# Fitting a nanobody to a bacterial transposase

This site on a bacterial transposase poses a mixed chemical problem. Hydrophobic side chains that favor burial lie among charged loop residues that are costly to strip of water, and a binder has to accommodate both.

Target sequence: MIQWPDNVRCYLHREPVDFRKAINGLSVIVQEDMGLSPFEPCLFVFCNRRRTQLKVLYWDETGFALWQKRLEQDKFCWPRHWPDDTVMLSSEQWQWLLRGMDIRQLTPHKTCVFGVTA

Starting nanobody: QVQLVETGGGLVQAGGSLRLSCVASGGTFSIYNMGWFRQAPGKERDFVAGIDMSSGNTYYQDSVKGRFTISRDNAKNTVYLQMNSLKPEDTAVYYCKAIDKYDDSPYYYRTVWGRGTLVTVSS

Predicted complex (target, then binder):
Amino acid sequence: MIQWPDNVRCYLHREPVDFRKAINGLSVIVQEDMGLSPFEPCLFVFCNRRRTQLKVLYWDETGFALWQKRLEQDKFCWPRHWPDDTVMLSSEQWQWLLRGMDIRQLTPHKTCVFGVTA
Amino acid sequence: QVQLVETGGGLVQAGGSLRLSCVASGGTFSIYNMGWFRQAPGKERDFVAGIDMSSGNTYYQDSVKGRFTISRDNAKNTVYLQMNSLKPEDTAVYYCKAIDKYDDSPYYYRTVWGRGTLVTVSS
Repeated sequence: MIQWPDNVRCYLHREPVDFRKAINGLSVIVQEDMGLSPFEPCLFVFCNRRRTQLKVLYWDETGFALWQKRLEQDKFCWPRHWPDDTVMLSSEQWQWLLRGMDIRQLTPHKTCVFGVTA
Repeated sequence: QVQLVETGGGLVQAGGSLRLSCVASGGTFSIYNMGWFRQAPGKERDFVAGIDMSSGNTYYQDSVKGRFTISRDNAKNTVYLQMNSLKPEDTAVYYCKAIDKYDDSPYYYRTVWGRGTLVTVSS
């Protein structure tokens, strides 16, 4: 089983991508669309349009690795409606996403007050 | 909240140089990445150059490699874009972008854009 470092930075490309793209195609998206270096020690996470599959691109000092997971009966709880095109997750949120859980349930109570009416 | 202010745009003749600056201020959390995008009239916004604020590593669009240099001043949360050997096709509005983690919640970190600075390269 693959184990990620604690506190690894995880950047998620919010919009779905064409899953015919592999290492080279996804690394272009990281640099050209997300404005990030694909060689930094971070995870870059993508999903397909159906949200049934995700791909993780990362650099491990010697090469790019591409990890892929398919849910057989469910969809990932993908942050489709978040305001930013690039979403950064904590390591805990990344683990919850992998388990198919809704990562919004981990939001601490802060100034995010829903239902503010004029 | 983080704000980005670009300076250094202007009119320059082909073959000339300009230095753009982008100052990030107002944030209480770490800035993870800063970079430059540009948008020519009628075109999509294109990536130009970026810098990872933790590692200091820089990376560039192929068309500007060797001509443009991104650098930083960590004490000021400032990045610079030194643009040399400018060509008319470099004419665009240049936007600074930052990724800032406002707190540990996924709802509170920001992709932040500056207002842009115009660079015009005459032939």

Numbering runs sequentially along each chain rather than by an antibody scheme. All structures here were computed, so every effect on binding is a prediction, not a measurement. Each round changed the parent sequence, meaning the best design up to that point.

## CDR3 beside the target's strand

Round 1 made T111S. Binder T111 had rested against target D84 and hydrogen-bonded to it through its own backbone. In simulations, the variant was predicted to bind far less favorably than the parent sequence. It had no reliable pose, and the old contacts do not explain why one methyl group mattered so much here.

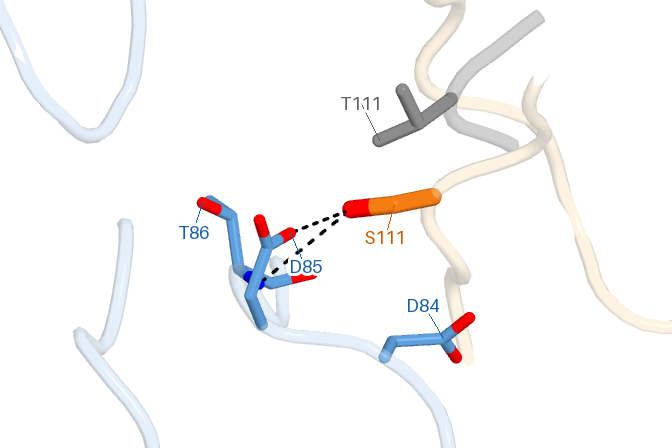
T111S near target D84, D85 and T86, with the old side chain gray, the new one orange and target residues blue. These views use one predicted model apiece and draw its polar contacts as dashes; the discussion ignores those that don't recur across predictions.

Round 2 tried Y109G, removing a ring that lay against target M88. The result was likely a much poorer binder, with no trustworthy placement. In this sequence, nothing apparently made up for the lost packing.

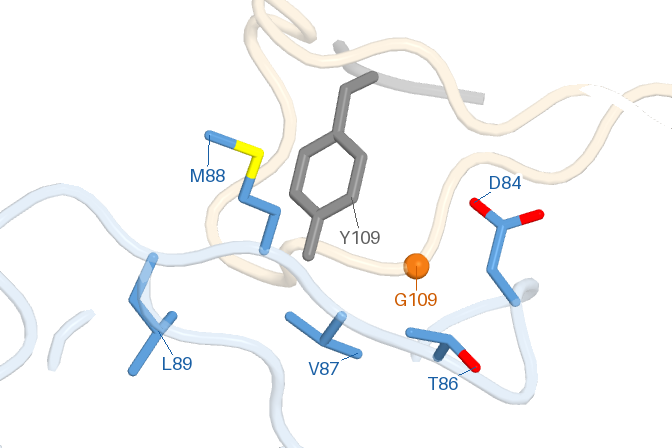
Y109G overlaid on the parent's pose, beside target D84 through L89.

## Contacts across the three binding loops

Round 3 combined N57S/D103P. Binder N57 in CDR2 had hydrogen-bonded to target E40, while D103 in CDR3 had no lasting contact. The short version was likely much worse binding, with an unsettled pose. Serine may have fallen short of E40, or proline may have distorted the loop.

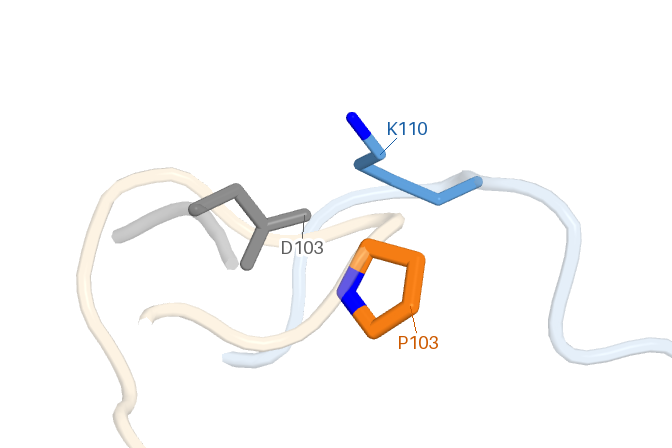
D103P overlaid on the parent's pose, near the target's K110.

Round 4 made K97V/R110K in CDR3. K97 had donated a hydrogen bond to the backbone of target M34, and R110 had only grazed target D84. According to the prediction, the pair made the binder far worse at holding the target. No dependable complex emerged. Valine cannot supply lysine's hydrogen bond, though either change could have been responsible.

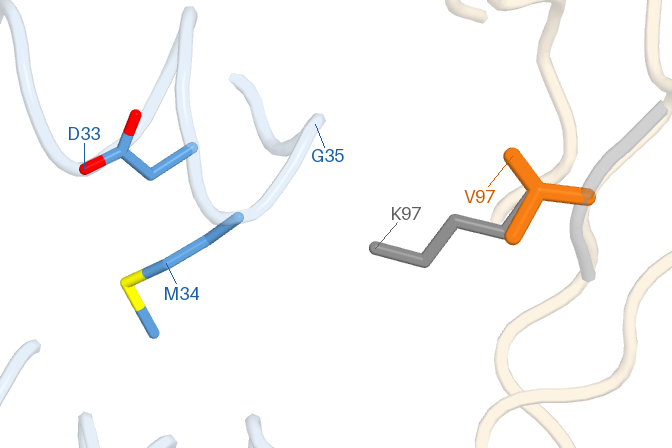
K97V overlaid on the parent's pose, beside target D33, M34 and G35.

Round 5 tested Y32F/Y109F. Both tyrosines had touched target M88, and Y32 in CDR1 also lay against target R9. The pair was worth a look because it severely impaired predicted binding, leaving the pose uncertain. Both rings were retained and neither hydroxyl had shown a hydrogen bond to the target, so the contacts offer no explanation.

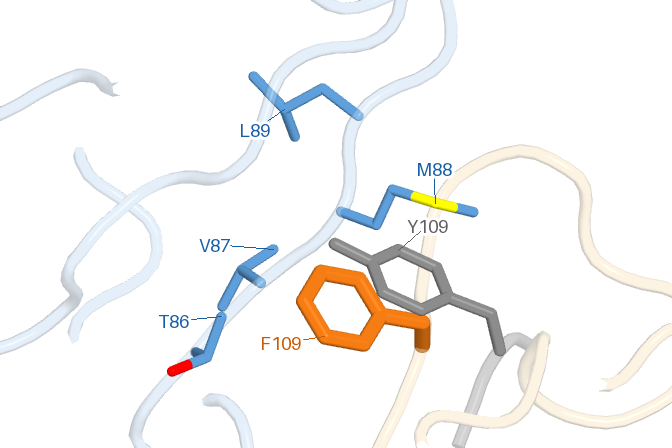
Y109F beside target T86 through L89.

Round 6 paired N57S/Y109L, altering the binder's partners for target E40 and M88. Predicted binding was worse than that of the parent sequence, again without a credible pose. Leucine kept position 109 hydrophobic, but its different shape or the shorter side chain at 57 may have spoiled the fit.

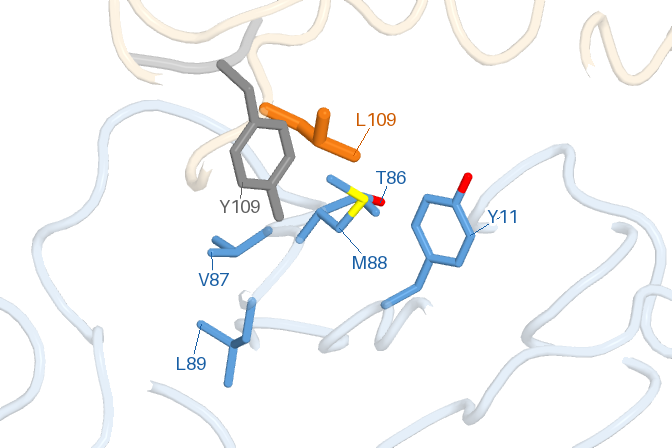
Y109L beside target Y11 and T86 through L89.

## CDR2 and its surroundings

Round 7 made S54V at a CDR2 position with no persistent target contact. In simulations, the variant was predicted to bind far more favorably, and it became the parent sequence. V54 packed against target R9. Arginine carries a nonpolar stretch beneath its charged tip, and valine plausibly covered some of it while binder D52 paired with the charge.

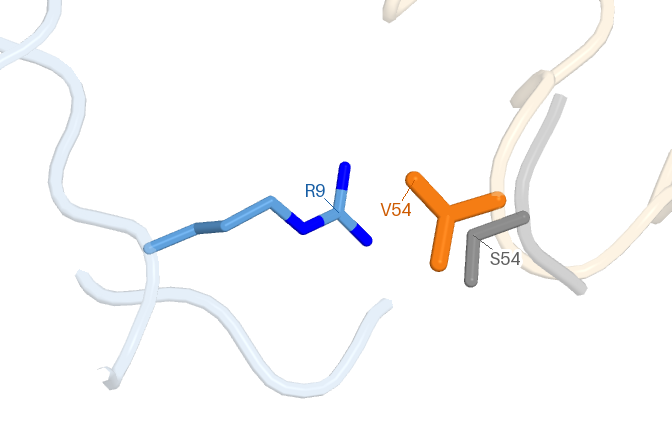
S54V beside target R9.

Round 8 tried Y59L/Y107D. Binder Y59 had spanned target Q31, G35, L36 and S37 and hydrogen-bonded to the G35 backbone, while Y107 in CDR3 touched target Q93. This was likely a much poorer binder, and it could not be placed with confidence. Leucine lacks tyrosine's breadth and hydroxyl, and aspartate replaced a ring with a charge, so either could have hurt.

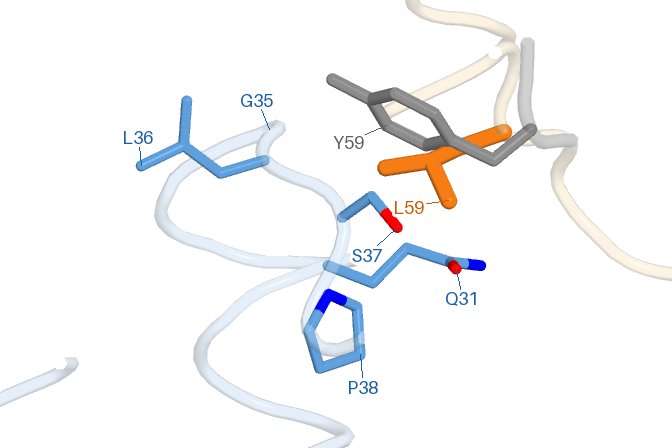
Y59L overlaid on the parent's pose, beside target Q31 and G35 through P38.

## The body of CDR3

Round 9 made K101R, where lysine had no regular contact with the target. The verdict was likely no change in binding, and the parent sequence stayed. Arginine found no steady partner either, as might be expected of a like-charged swap away from the interface.

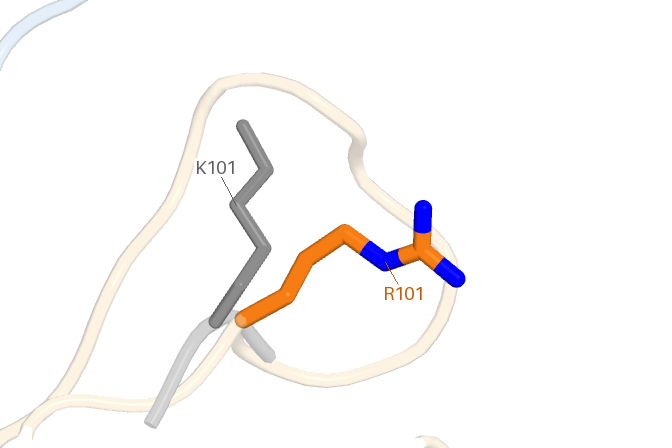
K101R, with no target residue close enough to be drawn.

Round 10 combined S105G/Y109G. S105 had no stable target contact, and Y109 still leaned on target M88. According to the prediction, the pair made the binder better at holding the target, and both changes were carried forward.

G105 still made no steady contact, but G109 formed a backbone-to-backbone hydrogen bond with target M88. The backbone of binder P106 bonded to target Q93, and Y107 moved from Q93 onto target W82 and V87, while binder I99 lost target L36. The glycines may have let CDR3 settle along the target's strand. Y109G alone had fared badly in round 2, so its effect seemed to depend on G105, V54 or both.

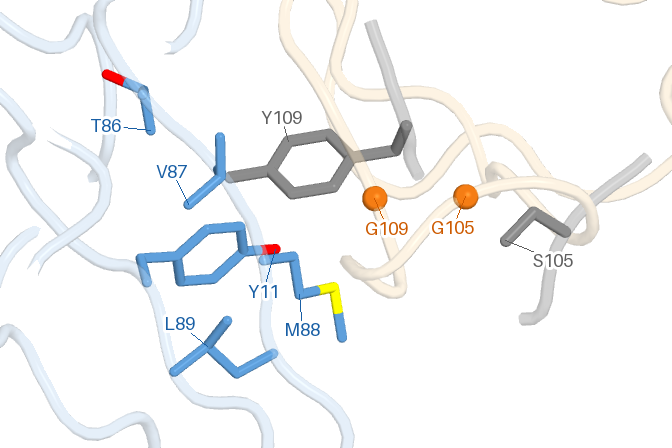
Y109G and S105G, with target Y11 and T86 through L89.

## The target's acidic loops

Round 11 made N57R/R110Q. Binder N57 had hydrogen-bonded to target E40, and R110 by now lay against target D84 in a salt bridge. The pair sharply impaired predicted binding, and no convincing pose remained. Glutamine gave up the charge facing D84, while arginine at 57, though complementary to E40, may have been too long.

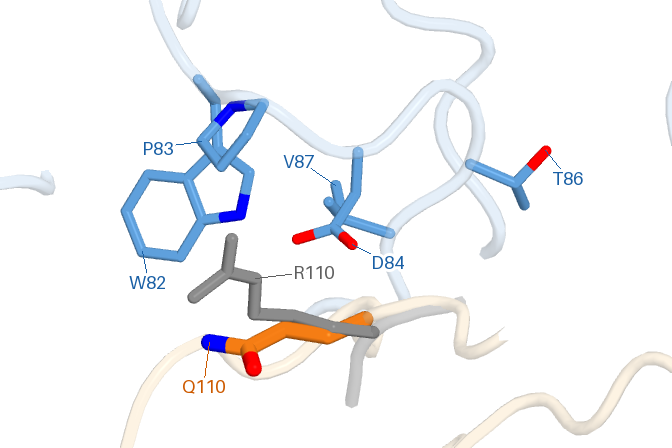
R110Q overlaid on the parent's pose, beside target W82, P83, D84, T86 and V87.

Round 12 tested R110K alone, at the same salt bridge to target D84. Predicted binding was far worse than that of the parent sequence, with no reliable placement. Since lysine kept the charge, arginine's reach or its flat, hydrogen-bonding tip probably mattered.

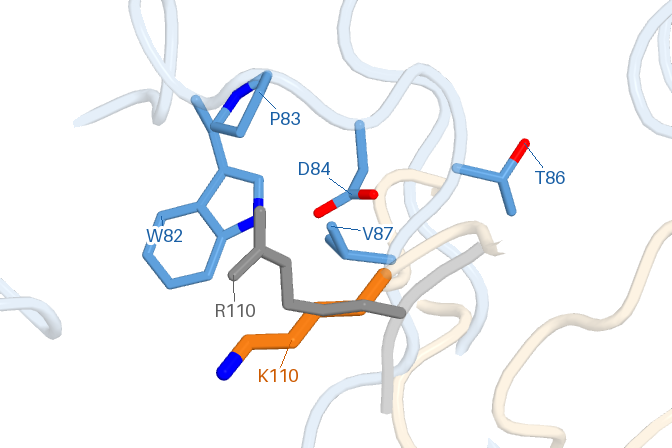
R110K overlaid on the parent's pose, beside target W82, P83, D84, T86 and V87.

Round 13 tried G109Y/R110A, changing the residues that bonded to the target's M88 backbone and paired with its D84. The variant was predicted to bind less favorably than the parent sequence, and its pose shifted. Y109 packed on M88 without the backbone bond, and A110 hardly reached D84. Binder I99 regained target L36 and T111 met D84, but Y107 left target V87, and Y108 left target M88 and L89. CDR3 seemed to have slipped from the strand, through either change or both.

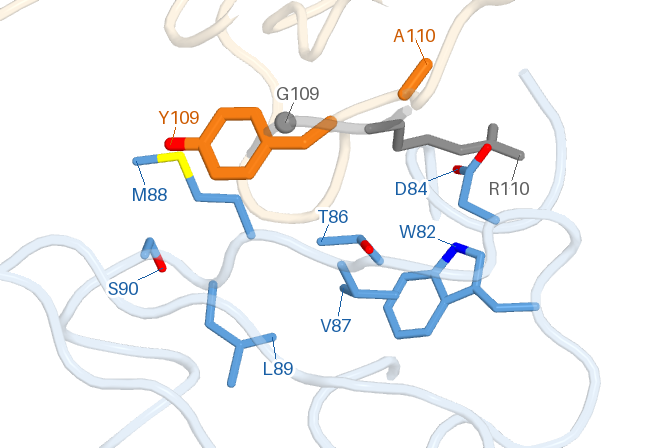
G109Y and R110A, with target W82, D84 and T86 through S90.

Round 14 made D52S/G109Y. Binder D52 had formed a salt bridge with target R9 while pressing against the like-charged E40, and G109 had bonded to target M88. The result was likely a far poorer binder, with an unresolved pose. Any relief from repulsion was apparently outweighed by losing the salt bridge, disturbing the strand contact, or both.

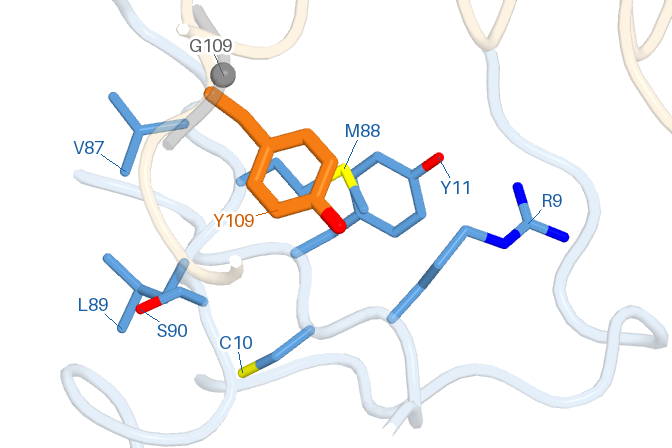
G109Y overlaid on the parent's pose, beside target R9 through Y11 and V87 through S90.

Round 15 combined N57L/T111R. N57 had bonded to target E40, and T111 now bonded to the backbone of target T86. In short, binding was likely much worse, and no secure pose was found. Leucine cannot hydrogen-bond to E40, and arginine may have been too bulky despite the nearby aspartates.

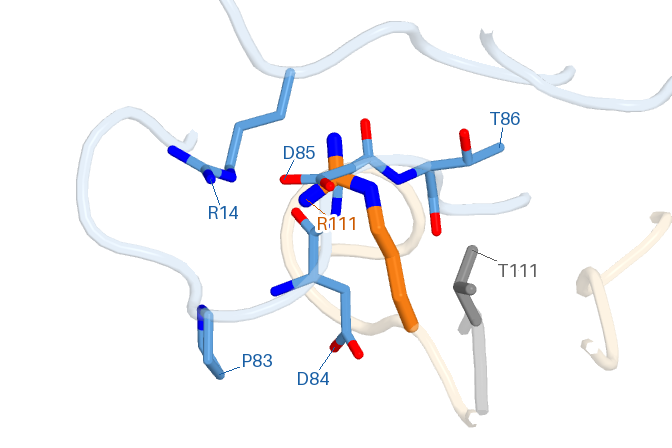
T111R overlaid on the parent's pose, beside target R14 and P83 through T86.

Round 16 paired K101R/T111S. K101 still lacked a steady partner, while T111 held the backbone of target T86. According to the prediction, the pair made the binder better at holding the target, and both changes were kept.

R101 found no lasting contact. S111 hydrogen-bonded to the target's D85 side chain and the backbones of D85 and T86, packed on T86 and paired with it backbone to backbone. Binder K97 gained a salt bridge to D85, and framework W113 a hydrogen bond. The smaller serine may have allowed a closer approach in the rearranged CDR3, unlike in round 1, although neither change was tested alone in this parent sequence.

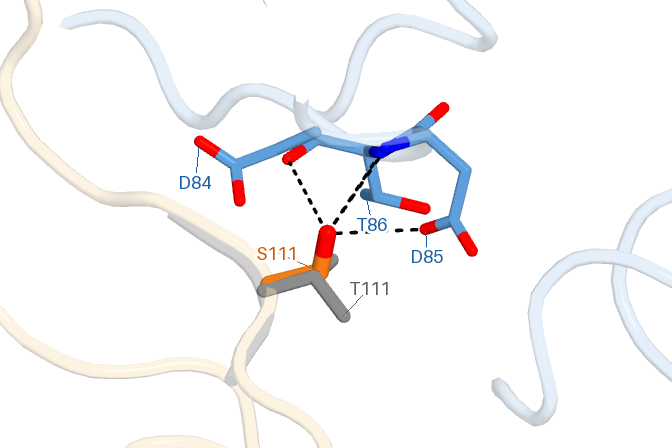
T111S beside target D84, D85 and T86.

## The whole interface

The best design carried S54V/K101R/S105G/Y109G/T111S. It was predicted to bind far better than the starting nanobody, with a confidently modeled interface.

Final sequence: QVQLVETGGGLVQAGGSLRLSCVASGGTFSIYNMGWFRQAPGKERDFVAGIDMVSGNTYYQDSVKGRFTISRDNAKNTVYLQMNSLKPEDTAVYYCKAIDRYDDGPYYGRSVWGRGTLVTVSS

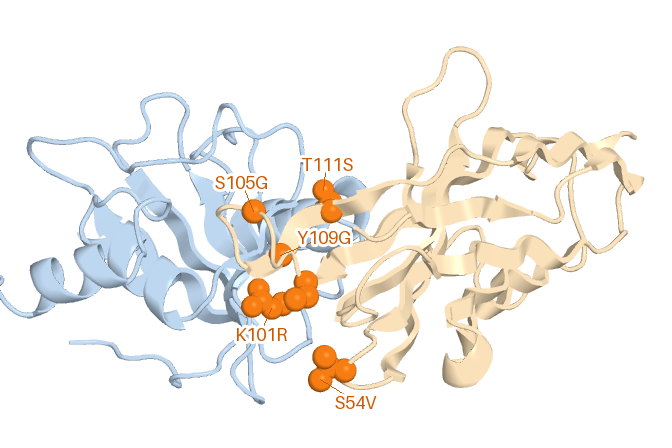
The final complex, with the target pale blue, the binder pale orange and side chains that differ from the start as orange spheres.

The predictions favored a CDR3 that lay along target T86 to M88, with glycines at 105 and 109 and serine at 111. Binder Y107 covered the hydrophobic patch around target W82 and V87, R110 rested on target D84, and K97 reached target D85 and the M34 backbone.

At target R9, they favored a small hydrophobic residue at binder position 54 alongside acidic D52 and aromatic Y32. Binder S55 and N57 supplied hydrogen bonds to target E40, while Y59 and framework F37 and F47, not all of them tested, covered the region around target G35.

The predictions argued against replacing R110, even with lysine. Every variant that altered N57 or restored tyrosine at 109 also fared worse, though always alongside another change. Small residues at 109 and 111 were favored only in the later sequences, so they should not be assumed to transfer on their own.